# Designing a minibinder against the tail terminator

Target, the tail terminator: MSFPDPTVTARAYLTPRLDAPVFLDEPDSDTYDYREPCVIINDVGSRVLYQGVFLDAFLHFDVRGVSRETCEILAGRVRDLMNAWESVDSSVVIQDGKDFPKWSPEADRRIPAYEFSFRAWLRPSTK

Starting binder: HSLRERREARRLIREIAEISAELERLLAGDPELRAEVQYFRRFFRKNAGSIPYQDLKLIHRLQSRFLAEVRAQ

Structure prediction before any mutation:
């Protein structure tokens, strides 16, 4: 049994449902204006459970935009989508979707941002 | 854990086993998914008694939705 990268899986779910791009790493400044809205997903402690039966995916979302208000709206949308994930994907069960988006701007570049964490169990990959 | 939780855990274990048996039967035409279910069933038969009640609830919800999806095909 093997598991896909949970950040890749989450990006695949979010991308068609958001107007903003979804990244798995800090985007290069050469290719993306970091002042534009975007979502960055990080794996912050995912674990294999029960001898490979499930993946306990522990994800972090960094949601950026042009203003605090833009970020707050997009972060709420991303959080709502993540909490709807199990209703459209039978390979997912939400373990903890309660974390509320928190104001967390990047100080150096003064980028408005909200962040939250999310936890779900995944079955092994299917085709 | 409370006595109520222990009784409910036994019910969940029975239901998860039943759901997973049905999944294996229905997935005869999909060898990769069937093998996933077979692996789960082997693990669960040996280890169900050591799984915390809160995890049994998540497993039951996940397997129930998996069965519903397979039946809808």
């Amino acid at each position: 049994m093997s598991f896909p990268d949970p950040t890749v899986t989450a990006r695949a779910y979010l991308t068609p449902r958001l107007d903003a791009p979804v990244f798995l790493d800090e985007p290069d400044s050469d290719t993306y204006d970091y002042r534009e809205p975007c979502v960055i997903i990080n794996d912050v402690g995912s674990r294999v459970l029960y001898q490979g039966v499930f993946l306990d995916a522990f994800l972090h979302f960094d949601v950026r935009g042009v203003s605090r208000e833009t970020c707050e709206i997009l972060a709420g949308r991303v959080r709502d989508l993540m909490n709807a994930w199990e209703s459209v994907d039978s390979s997912v069960v939400i373990q903890d979707g309660k974390d509320f988006p928190k104001w967390s701007p990047e100080a150096d570049r003064r980028i408005p941002a909200y962040e939250f964490s999310f936890r779900a169990w995944l079955r092994p990959s299917t085709k | 854990h409370s006595l109520r939780e222990r009784r409910e855990a036994r019910r969940l274990i029975r239901e998860i086993a039943e759901i997973s048996a049905e999944l294996e039967r229905l997935l005869a035409g999909d060898p990769e998914l069937r093998a996933e279910v077979q692996y789960f069933r082997r693990f669960f038969r040996k280890n169900a008694g050591s799984i915390p009640y809160q995890d049994l609830k998540l497993i039951h919800r996940l397997q129930s939705r998996f069965l519903a999806e397979v039946r809808a095909q």

All structures and binding outcomes here are computed predictions, not measurements.

## F to L at position 66, E to K at position 69

Problem: Does the variant with these substitutions bind the target more tightly than the starting design?

Solution: No; predicted binding is far weaker, so the start remains the running best. L66 still rests against target R123, as F66 did. K69 gives up the hydrogen bond and packing with target S90 and bonds to the target's E86 backbone instead. The two effects cannot be separated here.

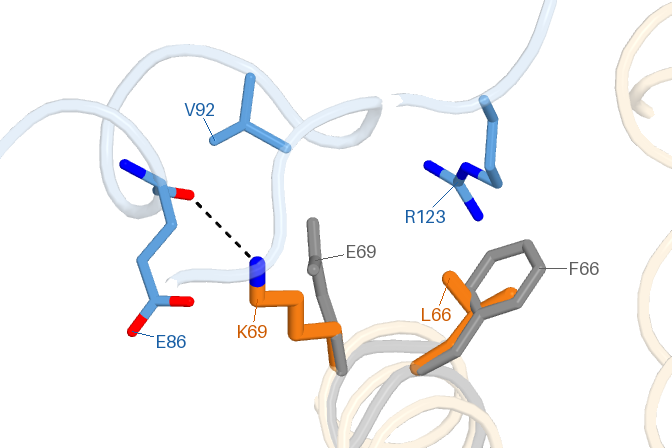
Substitutions to L66 and K69 near target E86, V92 and R123, with the old binder overlaid on the new pose, old side chains gray, new ones orange and target residues blue. Only one of the repeated predictions is pictured each time, with dashes for its possible hydrogen bonds; the discussion ignores those that don't recur across predictions.

## R to G at position 65

Problem: Does the G65 variant bind more tightly than the running best does?

Solution: No, less tightly, according to the prediction. R65 forms a salt bridge with target E86 and hydrogen bonds to the target backbone at E86, D89 and V92. Glycine has no side chain to replace these links and only grazes target S90, which probably explains the loss.

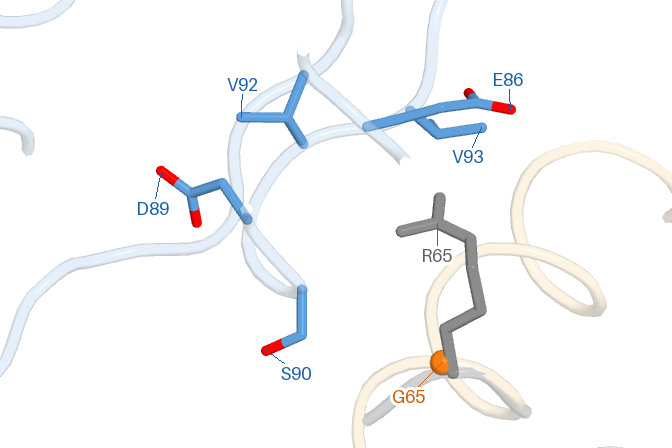
R to G at position 65, near target E86, D89, S90 and V92.

## F to W at position 66

Problem: Would the binder bind better or worse with W66?

Solution: Neither; predicted binding is similar, and F66 stays. Both rings lie against target R123, suggesting that either aromatic face suits the arginine and extra size adds little.

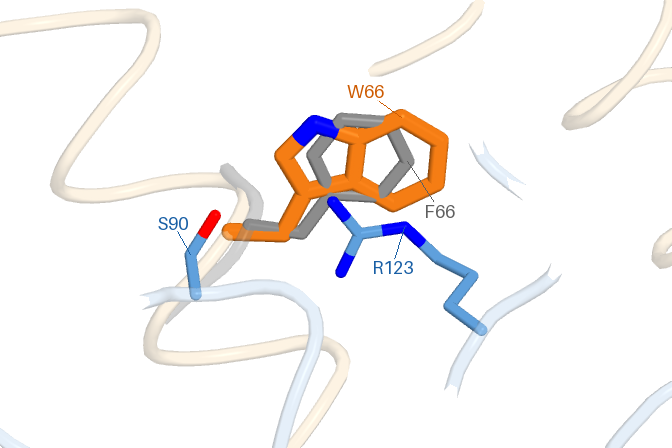
F to W at position 66, beside target S90 and R123.

## L to E at position 58

Problem: What does this substitution do to the interaction with the target?

Solution: It is predicted to loosen it greatly. L58 nestles against target V93, Q95 and W121, whereas the variant cannot be placed reliably. Burying a charge on this largely nonpolar patch is likely to be costly.

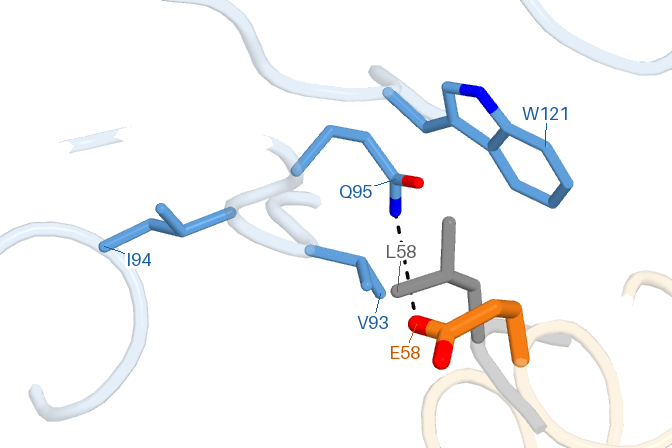
L to E at position 58, with target V93, Q95 and W121.

## F to S at position 66

Problem: If S66 were adopted, would it be worth keeping?

Solution: No, predicted binding declines sharply. Serine hydrogen bonds to target R123 where the ring used to pack. Binder E36 also loses its salt bridge to that arginine, and binder F40 leaves target F54. The ring may therefore support contacts beyond its own.

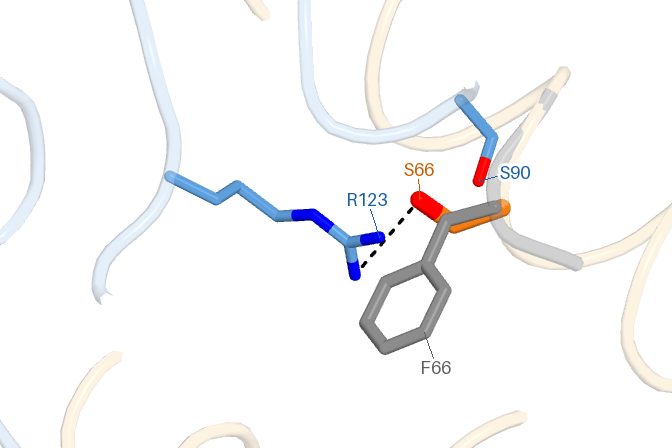
F to S at position 66, beside target S90 and R123.

## Y to L at position 39

Problem: Does the L39 variant hold the target more tightly than the running best?

Solution: No; modelled binding is weaker. From the binder's second helix, Y39 packs against target M1 and V53 and hydrogen bonds to the target's Q51 backbone. Leucine only brushes target G52, so tyrosine's reach and hydroxyl both seem useful.

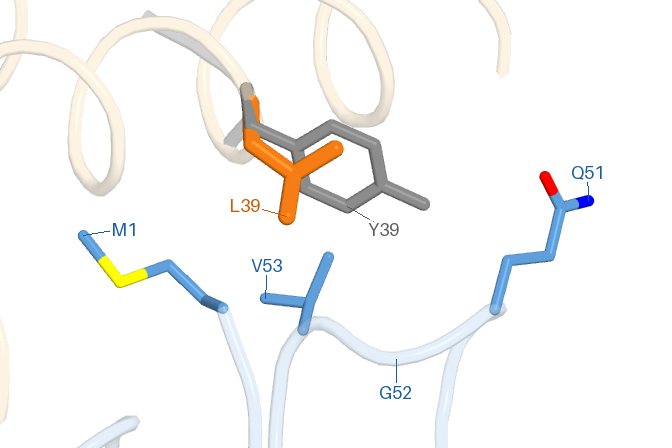
Y to L at position 39, with target M1, Q51, G52 and V53.

## F to N at position 43, F to L at position 66

Problem: Does this variant bind more tightly than the running best does?

Solution: No, it is expected to bind far less tightly. F43 sits against target Y50, Q51 and V53, and F66 against target R123. With both rings gone, no dependable binding arrangement emerges. Lost aromatic packing is a plausible cause, though each substitution's share is unknown.

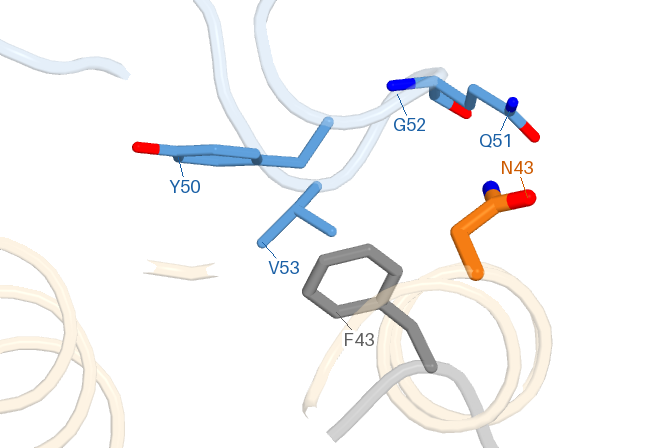
F to N at position 43, with target Y50, Q51 and V53.

## F to Q at position 66

Problem: Would binding be better or worse with Q66?

Solution: Much worse, the prediction suggests. Glutamine only skims target S90 and R123, while binder F40 and E69 lose their packing against target F54 and S90, respectively. Like serine, this polar side chain seems a poor replacement for a ring against the arginine.

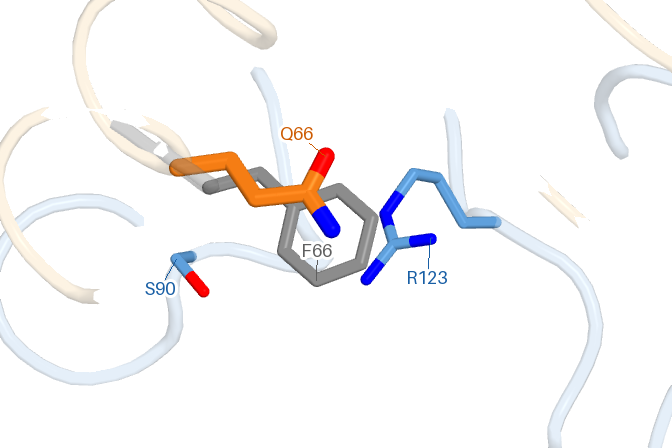
F to Q at position 66, beside target S90 and R123.

## R to K at position 61

Problem: What does R to K at position 61 do to the interaction with the target?

Solution: It loosens the modelled interaction. Lysine keeps the salt bridge to target E86 and the packing against target V93, but drops the hydrogen bond to the target's I94 backbone. Charge alone appears insufficient, since arginine's branched tip can serve several partners at once.

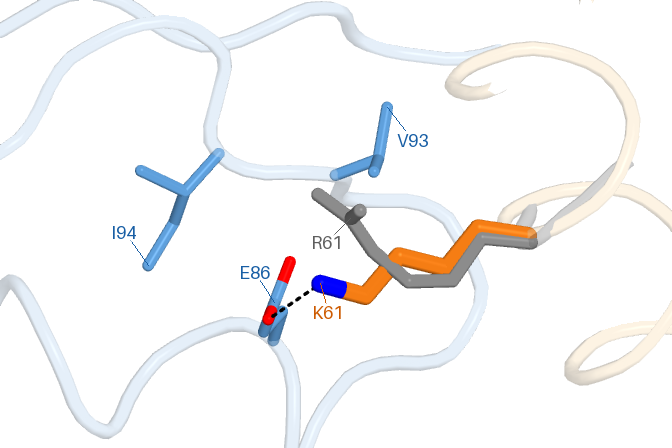
R to K at position 61, with target E86, V93 and I94.

## L to Q at position 33, L to I at position 58

Problem: Would these substitutions be worth keeping for binding?

Solution: No, computed binding falls steeply. Q33 loses leucine's contact with target T126, while I58 still meets target V93, Q95 and W121. Binder L62 gains target W121 but leaves R123, and the binder loses both the E36 salt bridge and the R61 bond to the target backbone. The interface may shift in response to either substitution.

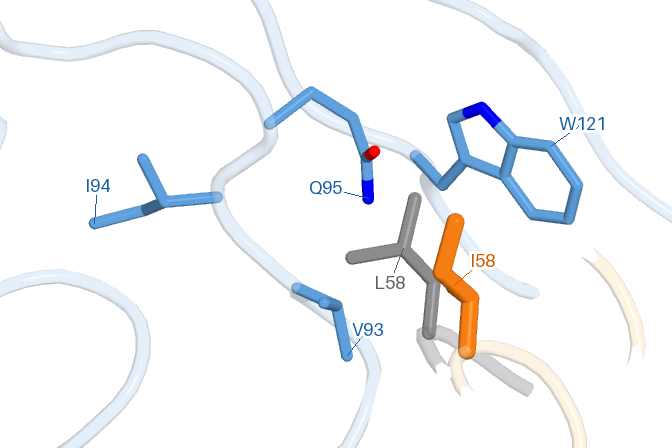
L to I at position 58, with target V93, Q95 and W121.

## F to S at position 43

Problem: Does the S43 variant bind more tightly than the running best?

Solution: No; predicted binding is far weaker. Without the ring that covers target Y50, Q51 and V53, the binder finds no convincing placement. This single substitution points to F43 as an anchor that small, polar serine cannot replace.

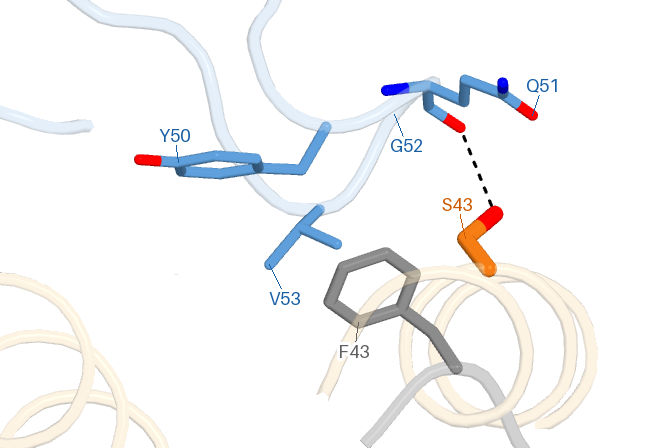
F to S at position 43, with target Y50, Q51 and V53.

## L to R at position 62, R to G at position 65

Problem: Does this variant grip the target more tightly than the running best does?

Solution: No, far less tightly in the prediction, and its placement is uncertain. L62 lies among target F54, S91, V92, V93 and R123, where a new positive charge probably fits poorly. G65 alone causes a smaller decline, suggesting that R62 adds to the harm of losing R65's polar bonds.

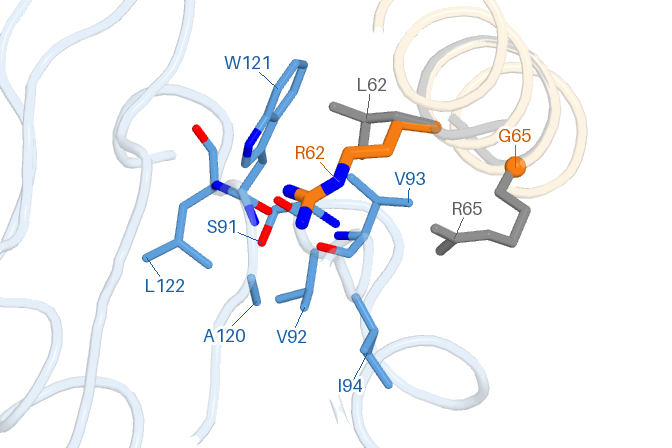
Substitutions to R62 and G65, with the variant overlaid on the earlier pose near target S91, V92, V93 and W121.

## L to M at position 33, E to K at position 69

Problem: Would the binder bind better or worse after these substitutions?

Solution: Far worse, as modelled. L33 touches target T126 and E69 hydrogen bonds to target S90, but the variant has no reliable pose from which to read new contacts. Both variants carrying K69 fare badly, which casts suspicion on the charge reversal without isolating it.

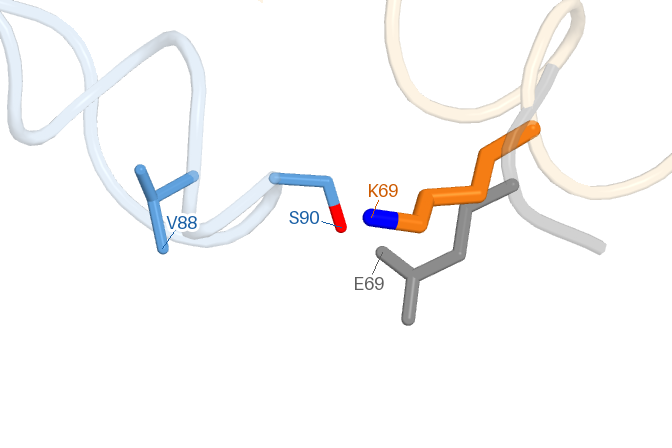
E to K at position 69, near target V88 and S90.

## L to M at position 62

Problem: What does M62 do to the interaction with the target?

Solution: It tightens the predicted interaction, and this variant becomes the running best. Methionine keeps leucine's contacts with target F54, V92, V93 and R123, and trades S91 for W121. Its longer, flexible side chain may reach the target's aromatic surface more easily.

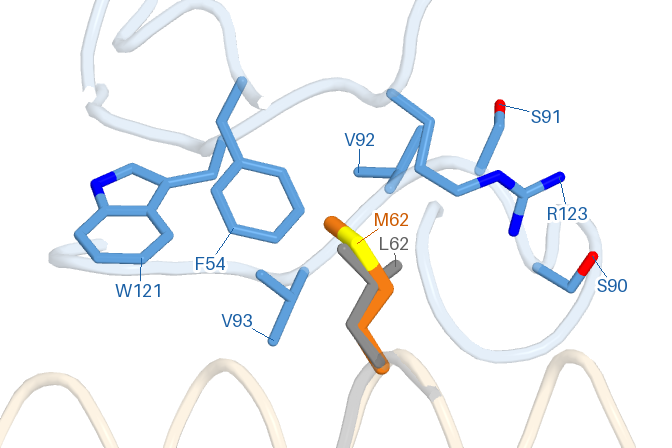
L to M at position 62, among target F54, V93, W121 and R123.

## E to A at position 32, Q to Y at position 63

Problem: If these substitutions were added, would they be worth keeping?

Solution: Yes, predicted binding improves, and both join M62 in the running best. Q63 hardly reaches target R123, whereas Y63 packs against it and target F54. A32 grazes target T126, where E32 had no lasting contact. Meanwhile binder L33 loses target T126, and binder M62 loses target V92. The new ring is a plausible source of the gain, but neither substitution is tested alone.

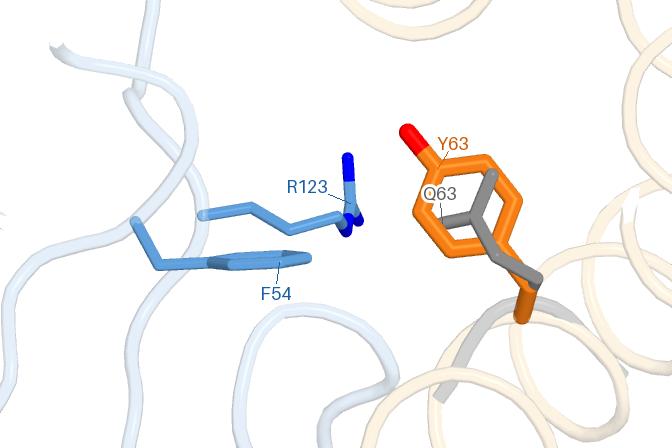
Q to Y at position 63, beside target F54 and R123.

## E to D at position 69

Problem: Does the D69 variant bind more tightly than the running best?

Solution: No, computed binding is essentially unchanged, and E69 stays. The shorter acid preserves the hydrogen bond and packing with target S90, so either length seems adequate. Binder E36 adds packing against target R123 without evident benefit.

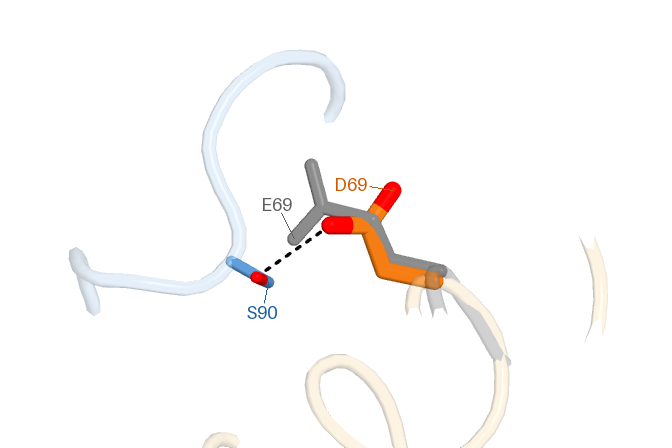
E to D at position 69, beside target S90.

## Y to M at position 63, R to G at position 65

Problem: Does this variant bind more tightly than the running best does?

Solution: No, it is predicted to bind less tightly. M63 does not maintain tyrosine's contacts with target F54 and R123. G65 gives up the salt bridge and packing with target E86 and scarcely meets target S90. Binder M62 regains target V92, apparently too little to compensate.

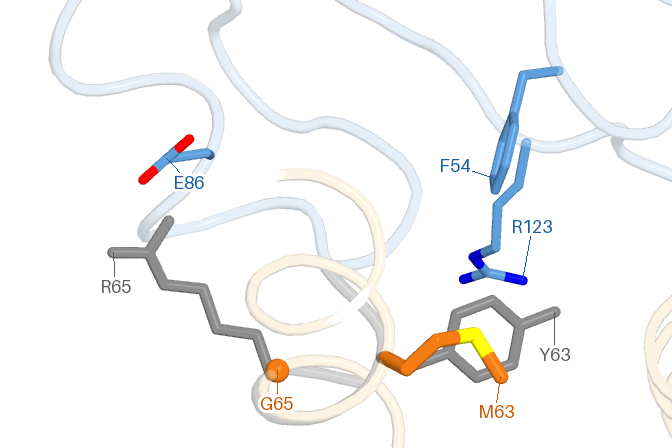
Substitutions to M63 and G65, with target F54, E86 and R123.

## R to W at position 61, M to F at position 62

Problem: Would binding be better or worse with W61 and F62?

Solution: Much worse, by prediction. W61 still touches target E86 and V93, but has a hydrogen bond in place of the salt bridge and loses the target's I94 backbone. F62 trades target W121 for S91. Binder R65 swaps its own salt bridge for backbone bonds, and binder F40 leaves target F54. Two adjacent bulky rings may disturb how the helix sits.

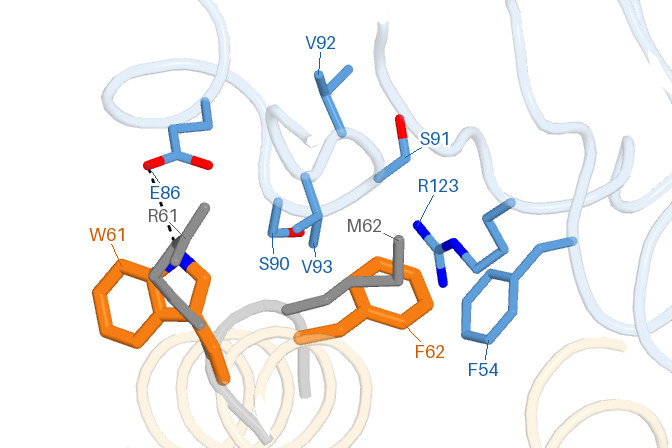
Substitutions to W61 and F62, among target F54, E86, S91 and V93.

## L to F at position 58, R to K at position 61

Problem: What do these substitutions do to the interaction?

Solution: They are expected to loosen it. F58 touches target V93, Q95 and W121, just as leucine does, while K61 again lacks the bond to the target's I94 backbone. K61 alone also weakens predicted binding, so it could explain the decline, and F58 offers no rescue.

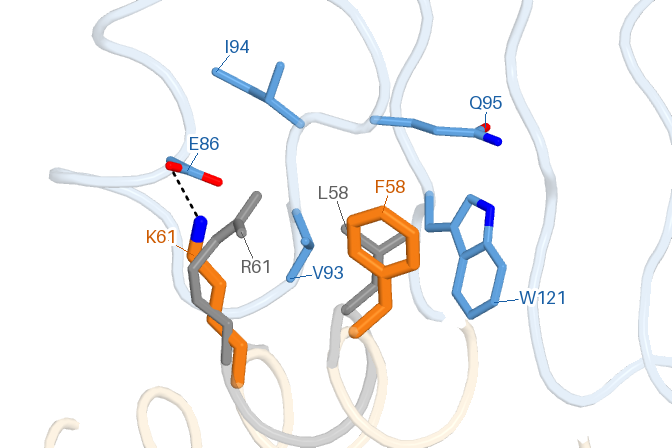
Substitutions to F58 and K61, with target E86, V93, I94, Q95 and W121.

## The final design and what the target wants

The overall best carries E to A at position 32, L to M at position 62 and Q to Y at position 63. It is predicted to bind far better than the start, with a confidently modelled interface.

Final binder: HSLRERREARRLIREIAEISAELERLLAGDPALRAEVQYFRRFFRKNAGSIPYQDLKLIHRMYSRFLAEVRAQ

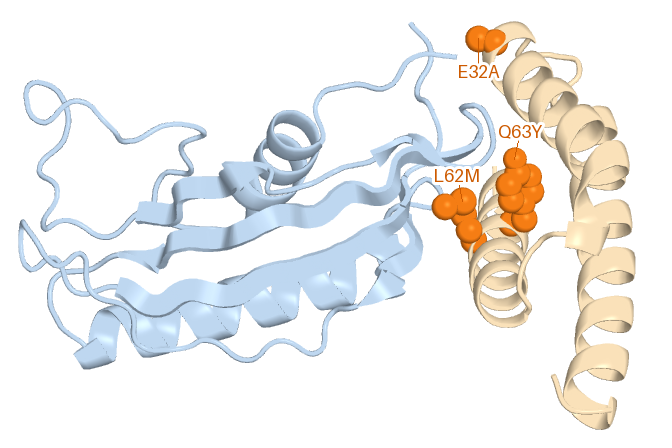
The final complex, with the target pale blue, the binder pale orange and the substituted side chains as orange spheres.

The predictions favor a nonpolar core spread over two binder helices. On the second helix, aromatic Y39, F40 and F43 cover the target's surface from Y50 to F54. On the third, L58, I59 and flexible M62 meet the patch formed by target F54, V93 and W121. Target R123 appears to suit aromatic neighbours, namely F or W at binder position 66 and probably Y at 63.

Around this core, the predictions favor arginines at binder positions 61 and 65 facing target E86, and either acid at 69 facing target S90. Binder E36 supplies a further salt bridge to target R123. The predictions argue against charges at 58 and probably 62, small or polar replacements for the rings at 43 and 66, leucine at 39, lysine at 61, glycine at 65, and paired bulky rings at 61 and 62.